Student: The target is a universal stress protein family protein from Kribbella: MRGNDTKDDQNGWFDVAVLVEREVTGTAARRMVELYQMKSAPLRYNLVRSRLATPETEADQLMQKSLERLESLGVEVTGTVTDQEPIEALADLVGVTSSEEAVVVTDRHRVAEMFRRDLASQARTRLDLPLFHLVNR

The starting nanobody, numbered sequentially along its chain, is: QVQLQESGGGLVQAGGSLRLSCAASGFKVGFLKMGWYRQAPGKEREFVAWIRVSNSTKYADSVKGRFTISRDNAKNTVYLQMNSLKPEDTAVYYCARLRFNGGGSRIYWGQGTQVTVSS

In silico complex, binder last:
Amino acid sequence: MRGNDTKDDQNGWFDVAVLVEREVTGTAARRMVELYQMKSAPLRYNLVRSRLATPETEADQLMQKSLERLESLGVEVTGTVTDQEPIEALADLVGVTSSEEAVVVTDRHRVAEMFRRDLASQARTRLDLPLFHLVNR
Amino acid sequence: QVQLQESGGGLVQAGGSLRLSCAASGFKVGFLKMGWYRQAPGKEREFVAWIRVSNSTKYADSVKGRFTISRDNAKNTVYLQMNSLKPEDTAVYYCARLRFNGGGSRIYWGQGTQVTVSS
Repeated sequence: MRGNDTKDDQNGWFDVAVLVEREVTGTAARRMVELYQMKSAPLRYNLVRSRLATPETEADQLMQKSLERLESLGVEVTGTVTDQEPIEALADLVGVTSSEEAVVVTDRHRVAEMFRRDLASQARTRLDLPLFHLVNR
Repeated sequence: QVQLQESGGGLVQAGGSLRLSCAASGFKVGFLKMGWYRQAPGKEREFVAWIRVSNSTKYADSVKGRFTISRDNAKNTVYLQMNSLKPEDTAVYYCARLRFNGGGSRIYWGQGTQVTVSS
């Protein structure tokens, strides 16, 4: 925000679409906020997690914790857990939120992914906007 | 589809209490900032309180110490506990989903519930 003039930039939120494979850890949240700390517009992170990527009963709880971690760093957040395929969910989110950039957050313990395309590579193929890949530690 | 339904309003004497409820559907109240606003006759709608995903809260100065916003994620419901009510608290109270989209301010409002405080 340029100073406190929110009325002139109220429609100018800097929206980031975030595809979350499982969760956003505290370290990933800090790195995500650091990516955009130079922006003058107010920041908003719109998270989506697909149950198809990591189907489990804890999906809502992990989304809640991910949102809390980001919000505690002073940014605005929204979240959704969906039954869509992960990349389609991210693409829809970018469209609905008019997000400027995207972030894909994955776990570092995915050894099997060394033999297939990862979510970040798939997202780059599917989407036409700046995209960052963050790996949870 | 997104819906917000307020309830719990009514007539109460000054010094009394009321608890407003806002039942939400089409989204989860725990995944974004939720709030309460109010509008007295002839006045602009004004901020009362909001609650963030982390459960941190903010209140208008006129209600601090008397009103408490909370939510129950399991019931997908947001509450406003109003204590020590004064005649100047008389207004229609609106539950609000506070998601500001890139296409402009996108506060989604409920239909409101009337609170009337008699002296």

How does it sit?

Tutor: Structures and binding changes alike come from computer prediction, not laboratory measurement. In CDR1, F31 nestles against target D60, M63, Q64, L67, G79 and V81, while K28 and K33 form salt bridges with target D60 and E76. CDR2 gathers around target E71, and CDR3 meets target strand residues R44 and T78.

Student: What does R52Y in CDR2 do?

Tutor: Predicted affinity decreases sharply. R52 forms salt bridges with target E71 and E76 and a hydrogen bond to the V75 backbone. With tyrosine, no reliable pose emerges, plausibly because a neutral ring suits this acidic patch poorly.

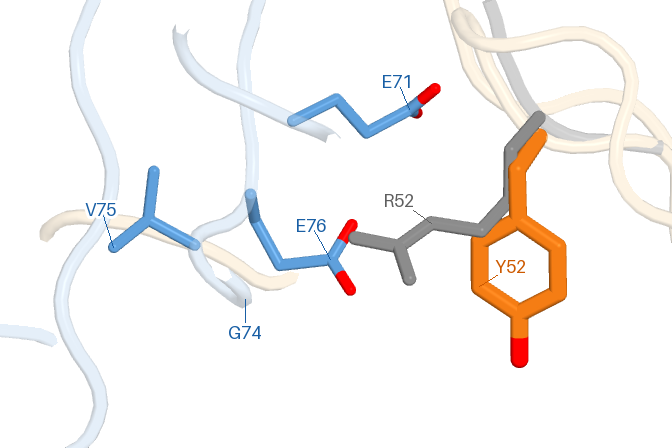
R52Y overlaid on the earlier pose, with the old side chain gray, the new orange, and target E71, V75 and E76 blue. Dashes in these pictures mark polar contacts in a single prediction; a bond that most other predictions lack is treated as absent in the text.

Student: And V53T, next door?

Tutor: It comes out behind in the prediction. V53 rests on target helix residues L67, E68 and E71, its backbone hydrogen-bonding to Q64 and E71. Threonine leaves the pose uncertain despite its similar size, suggesting a hydroxyl is unwelcome here.

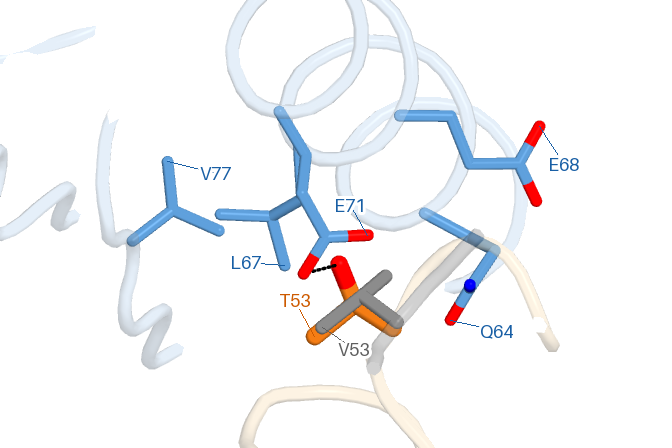
V53T beside target L67, E68 and E71.

Student: What about N101G in CDR3?

Tutor: Predicted affinity increases, making this the incumbent, the design that later steps build on. Asparagine grazes target W13 and R44, and glycine's contacts are also faint. However, binder L32 now meets target T78, F100 meets target V96, and G102 gains a backbone hydrogen bond with target T97. Glycine's flexibility may let the loop settle.

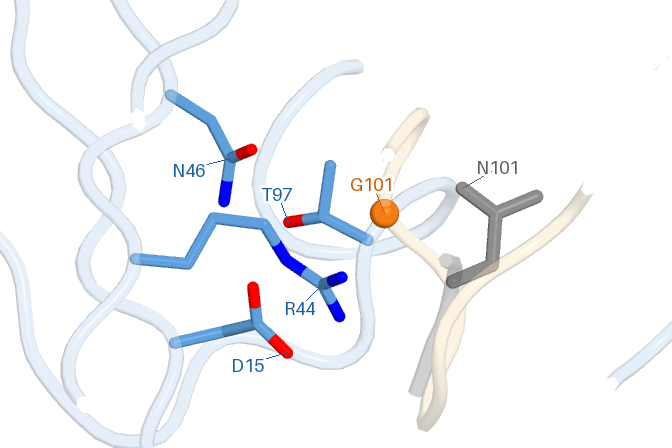
N101G near target D15, R44, N46 and T97.

Student: How does R52H fare?

Tutor: It falls far behind in the prediction. Arginine pairs with target E71 and bonds to the V75 backbone, whereas the histidine variant cannot be placed confidently. Like tyrosine, histidine probably lacks the flexible, positively charged reach needed.

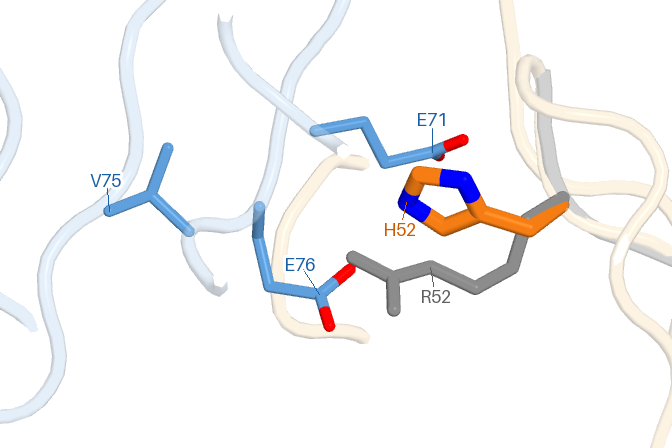
R52H overlaid on the earlier pose, with target E71, V75 and E76.

Student: And L32H in CDR1?

Tutor: Predicted affinity decreases. Leucine lies against target T78, while histidine only brushes T78 and G79. The binder shifts, gaining contacts with target D5, W13 and D15 but losing CDR3's hold on target V96 and T97.

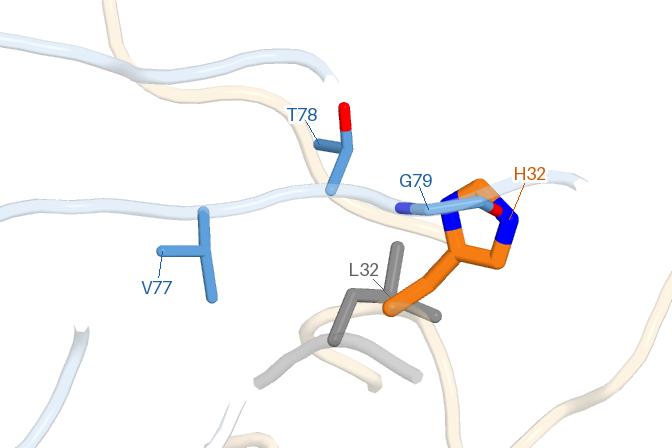
L32H beside target V77, T78 and G79.

Student: What happens with S105V in CDR3?

Tutor: The prediction puts it behind the incumbent. Serine skims target D9 and R44, and valine skims T6 and K7. Those faint contacts explain little, though binder F100 also loses its packing against target V96.

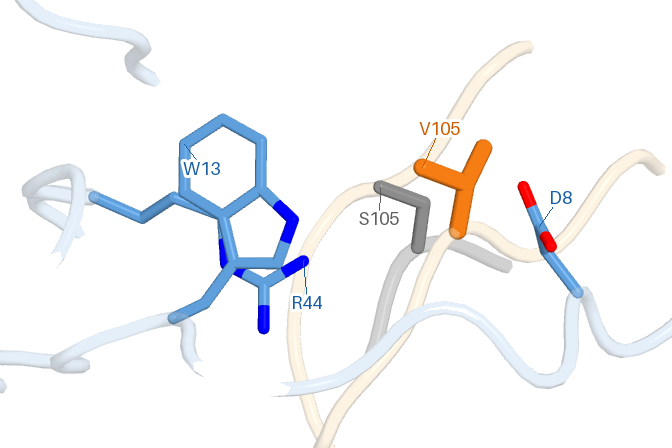
S105V near target D8, W13 and R44.

Student: Suppose K28Y in CDR1 comes with G104W in CDR3?

Tutor: Together they lower predicted affinity. Tyrosine forfeits K28's salt bridges to target E56 and D60. Tryptophan reaches target V96 where glycine had no stable contact, but binder F100 loses that same partner. Neither substitution can be blamed alone.

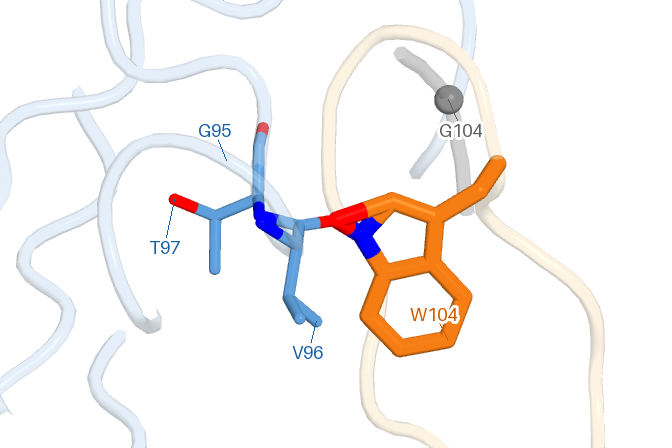
G104W near target G95, V96 and T97, with the old binder overlaid on the new pose.

Student: What of K58D in CDR2?

Tutor: It comes out ahead in the prediction and is kept. Neither residue touches the target steadily. The pose shifts, losing R52's salt bridge to target E71 and G102's bond to target T97, so the contacts do not explain the gain.

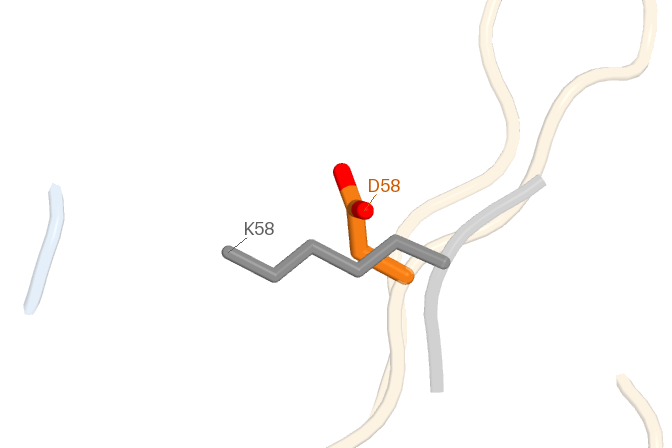
K58D, with no target residue close enough to draw.

Student: And G30S in CDR1?

Tutor: Predicted affinity is essentially unchanged, so glycine stays. Its backbone hydrogen-bonds to target Q64, and serine bonds to the same residue, apparently an even trade.

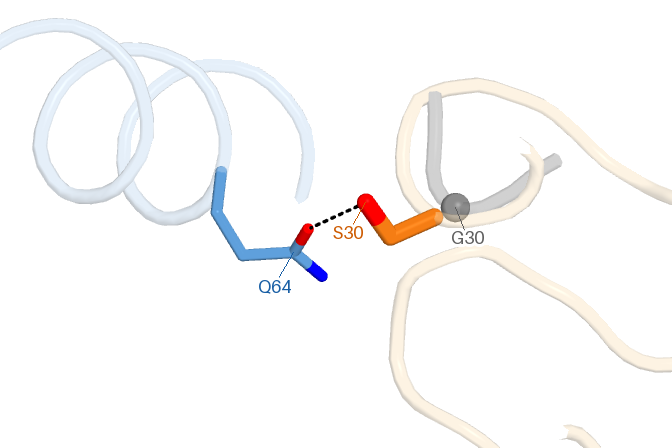
G30S beside target Q64.

Student: How about W50K with V53Q, both in CDR2?

Tutor: Predicted affinity drops steeply, and no dependable pose remains. W50 has no steady contact in the incumbent, while V53 lies against target L67, E68 and E71. A longer, polar glutamine may fit badly there, but W50K could also contribute.

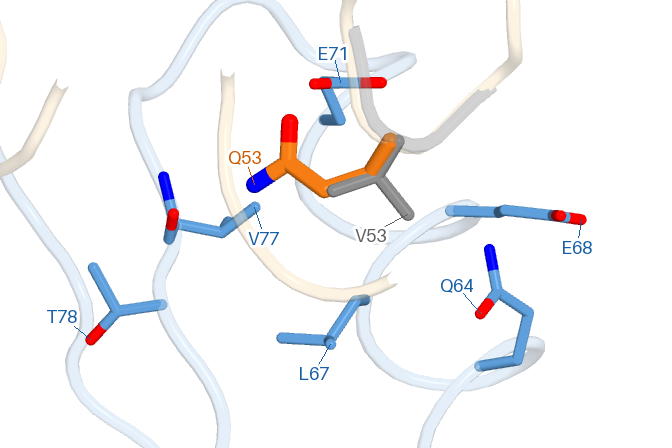
V53Q overlaid on the earlier pose, with target L67, E68 and E71.

Student: What does F100N do in CDR3?

Tutor: It comes out about level in the prediction and is not kept. Phenylalanine touches target T78, V96 and T97, and asparagine retains only V96, so the ring seems dispensable.

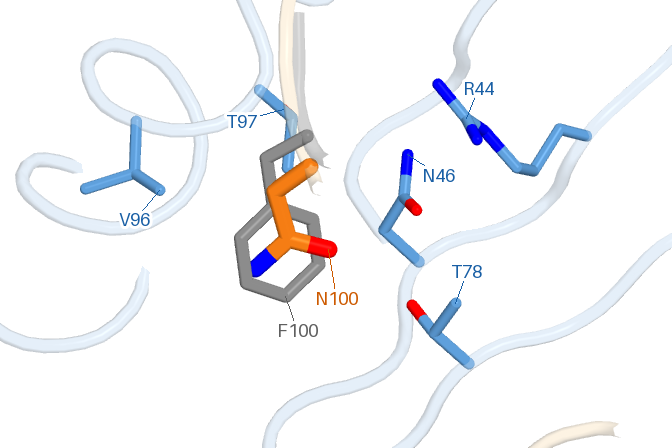
F100N near target T78, V96 and T97.

Student: And V53R?

Tutor: There is a large decrease in predicted affinity. Valine's fit against the target helix gives way to an unresolved pose. Although target E68 and E71 are acidic, arginine is probably too bulky for this spot.

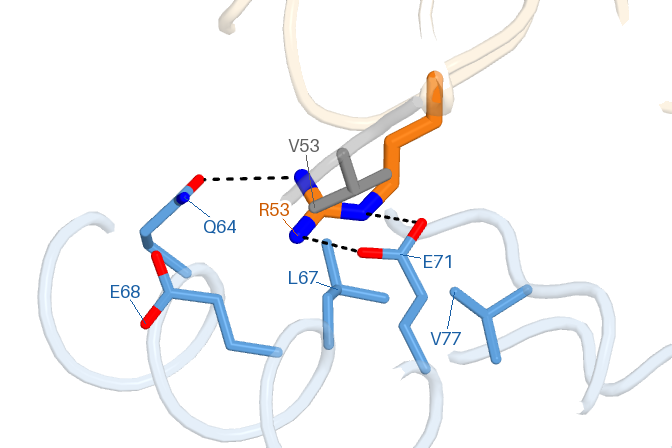
V53R beside target L67, E68 and E71.

Student: Where does L32N land?

Tutor: Behind the incumbent in the prediction. Asparagine only grazes target T78 and G79, and binder V53 loses its packing against target E68 and E71. As with histidine, a polar replacement seems unable to match leucine's nonpolar contact with target T78.

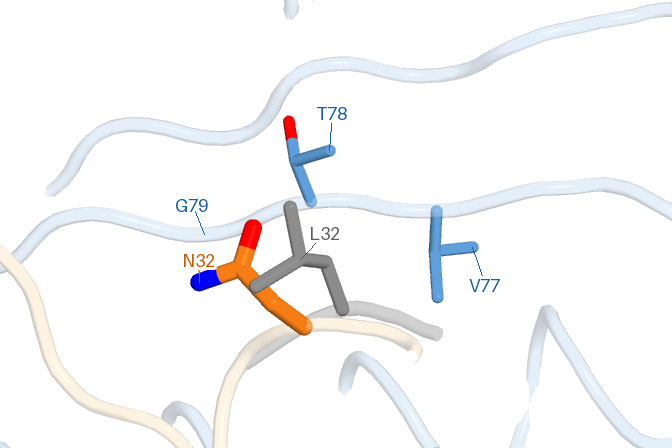
L32N beside target V77, T78 and G79.

Student: What about R99G and F100L together in CDR3?

Tutor: Predicted affinity increases, and both join the incumbent. R99's backbone bond to target R44 gives way to glancing contacts, and leucine keeps target T78 but not V96 or T97. The pose shifts: V53 loses some helix packing, W50 meets target D5, and R106 meets target D9 and pairs with D15. Smaller side chains may let the loop rearrange, though the credit cannot be divided.

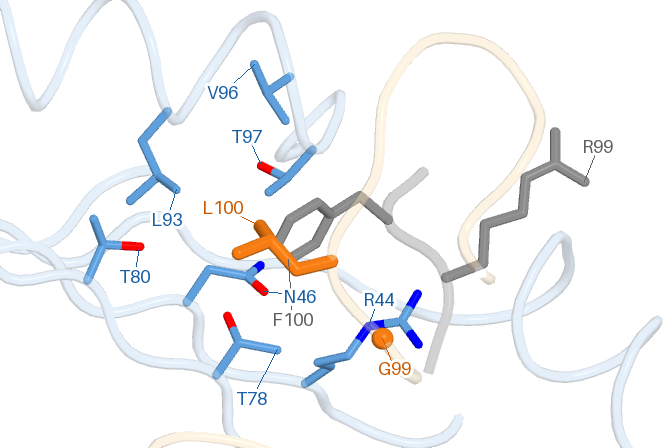
R99G and F100L near target R44, T78, V96 and T97.

Student: And R106H, further along CDR3?

Tutor: It comes out behind in the prediction. Despite lying near the like-charged target R44, arginine touches D9 and T97, forms a salt bridge with D15 and bonds to the T97 backbone. Histidine holds none of these in the shifted pose, probably being too short and mostly neutral.

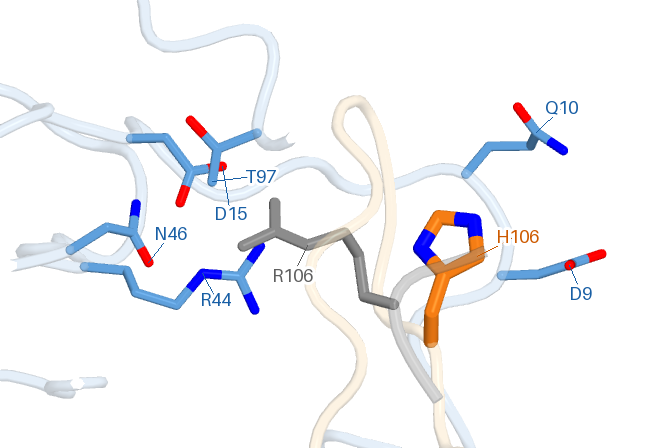
R106H near target D9, D15, R44 and T97.

Student: How does F31V in CDR1 compare?

Tutor: Predicted affinity decreases greatly. Phenylalanine spans target helix and strand, from D60 and L67 to V81, and pairs its backbone with target G79. Valine yields no trustworthy pose, presumably because it cannot fill that space.

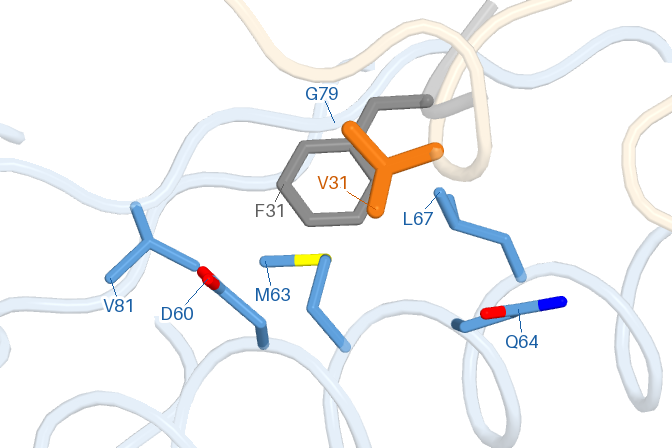
F31V among target D60, M63, L67, G79 and V81.

Student: Suppose R52K is paired with R106Y?

Tutor: The pair trails the incumbent in the prediction. Lysine preserves arginine's packing against target E71, while tyrosine trades R106's contacts, including the bridge to target D15, for packing against T6. The pose shifts, and binder W50 and I107 lose contacts. That points toward R106Y, but this step does not isolate it.

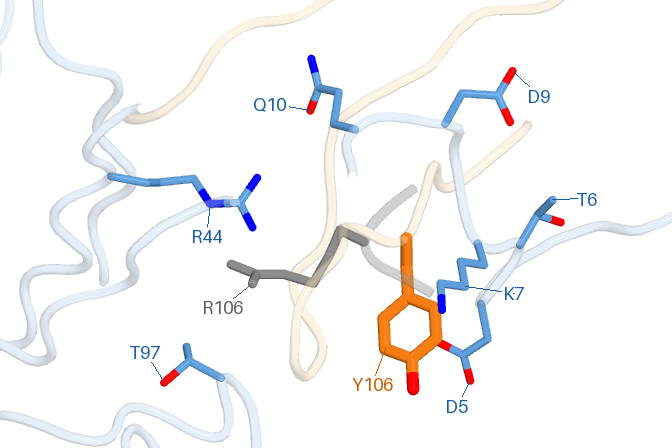
R106Y near target T6, D9, R44 and T97.

Student: And V53N?

Tutor: The prediction places it far behind. Asparagine keeps the backbone bond to target Q64 but loses the one to E71 and the packing against L67. The binder shifts, regaining R52's bridge to target E71 while shedding contacts with target D5, T6 and D9. Polarity again seems poorly tolerated here.

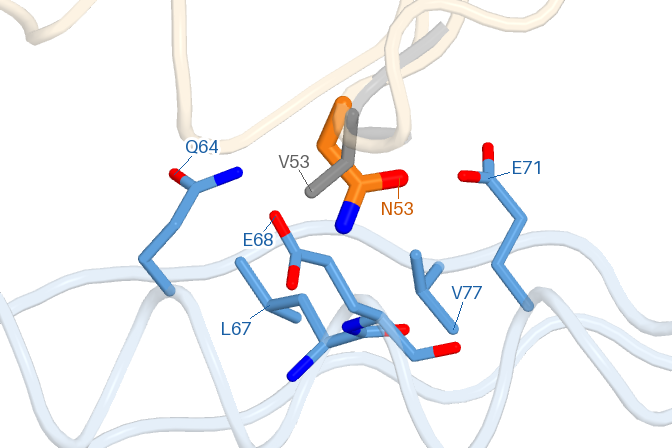
V53N beside target Q64, L67 and E71.

Student: Which design is best overall?

Tutor: The one carrying K58D, R99G, F100L and N101G, which is far ahead of the start in the prediction and has a confidently modelled interface: QVQLQESGGGLVQAGGSLRLSCAASGFKVGFLKMGWYRQAPGKEREFVAWIRVSNSTDYADSVKGRFTISRDNAKNTVYLQMNSLKPEDTAVYYCARLGLGGGGSRIYWGQGTQVTVSS

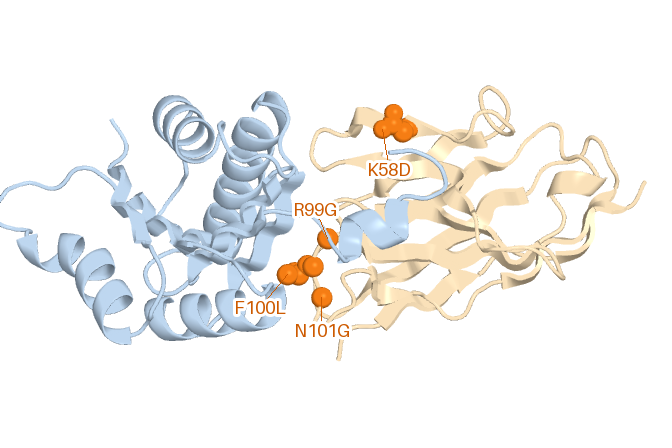
The final complex, with the target pale blue, the binder pale orange and side chains that differ from the start as orange spheres.

Student: So what does this target want from a binder?

Tutor: The predictions favor a large hydrophobic ring at binder position 31, between the target's helix and strand, and compact, nonpolar valine at 53 against target L67. They favor leucine at 32 on target T78, arginine at 52 beside target E71, and arginine at 106 reaching target D15 and T97.

Around these, binder K28, K33 and D58 form salt bridges with target D60, E76 and R2 in the final model, while binder Y37, F47, W50, I107 and W109 lie along the target's N-terminal stretch. In CDR3, the predictions prefer glycine at 101, and glycine at 99 together with leucine at 100.

They argue against polar or bulky replacements at 53, shrinking 31 to valine, polar residues at 32, and rings in place of arginine at 52 or 106.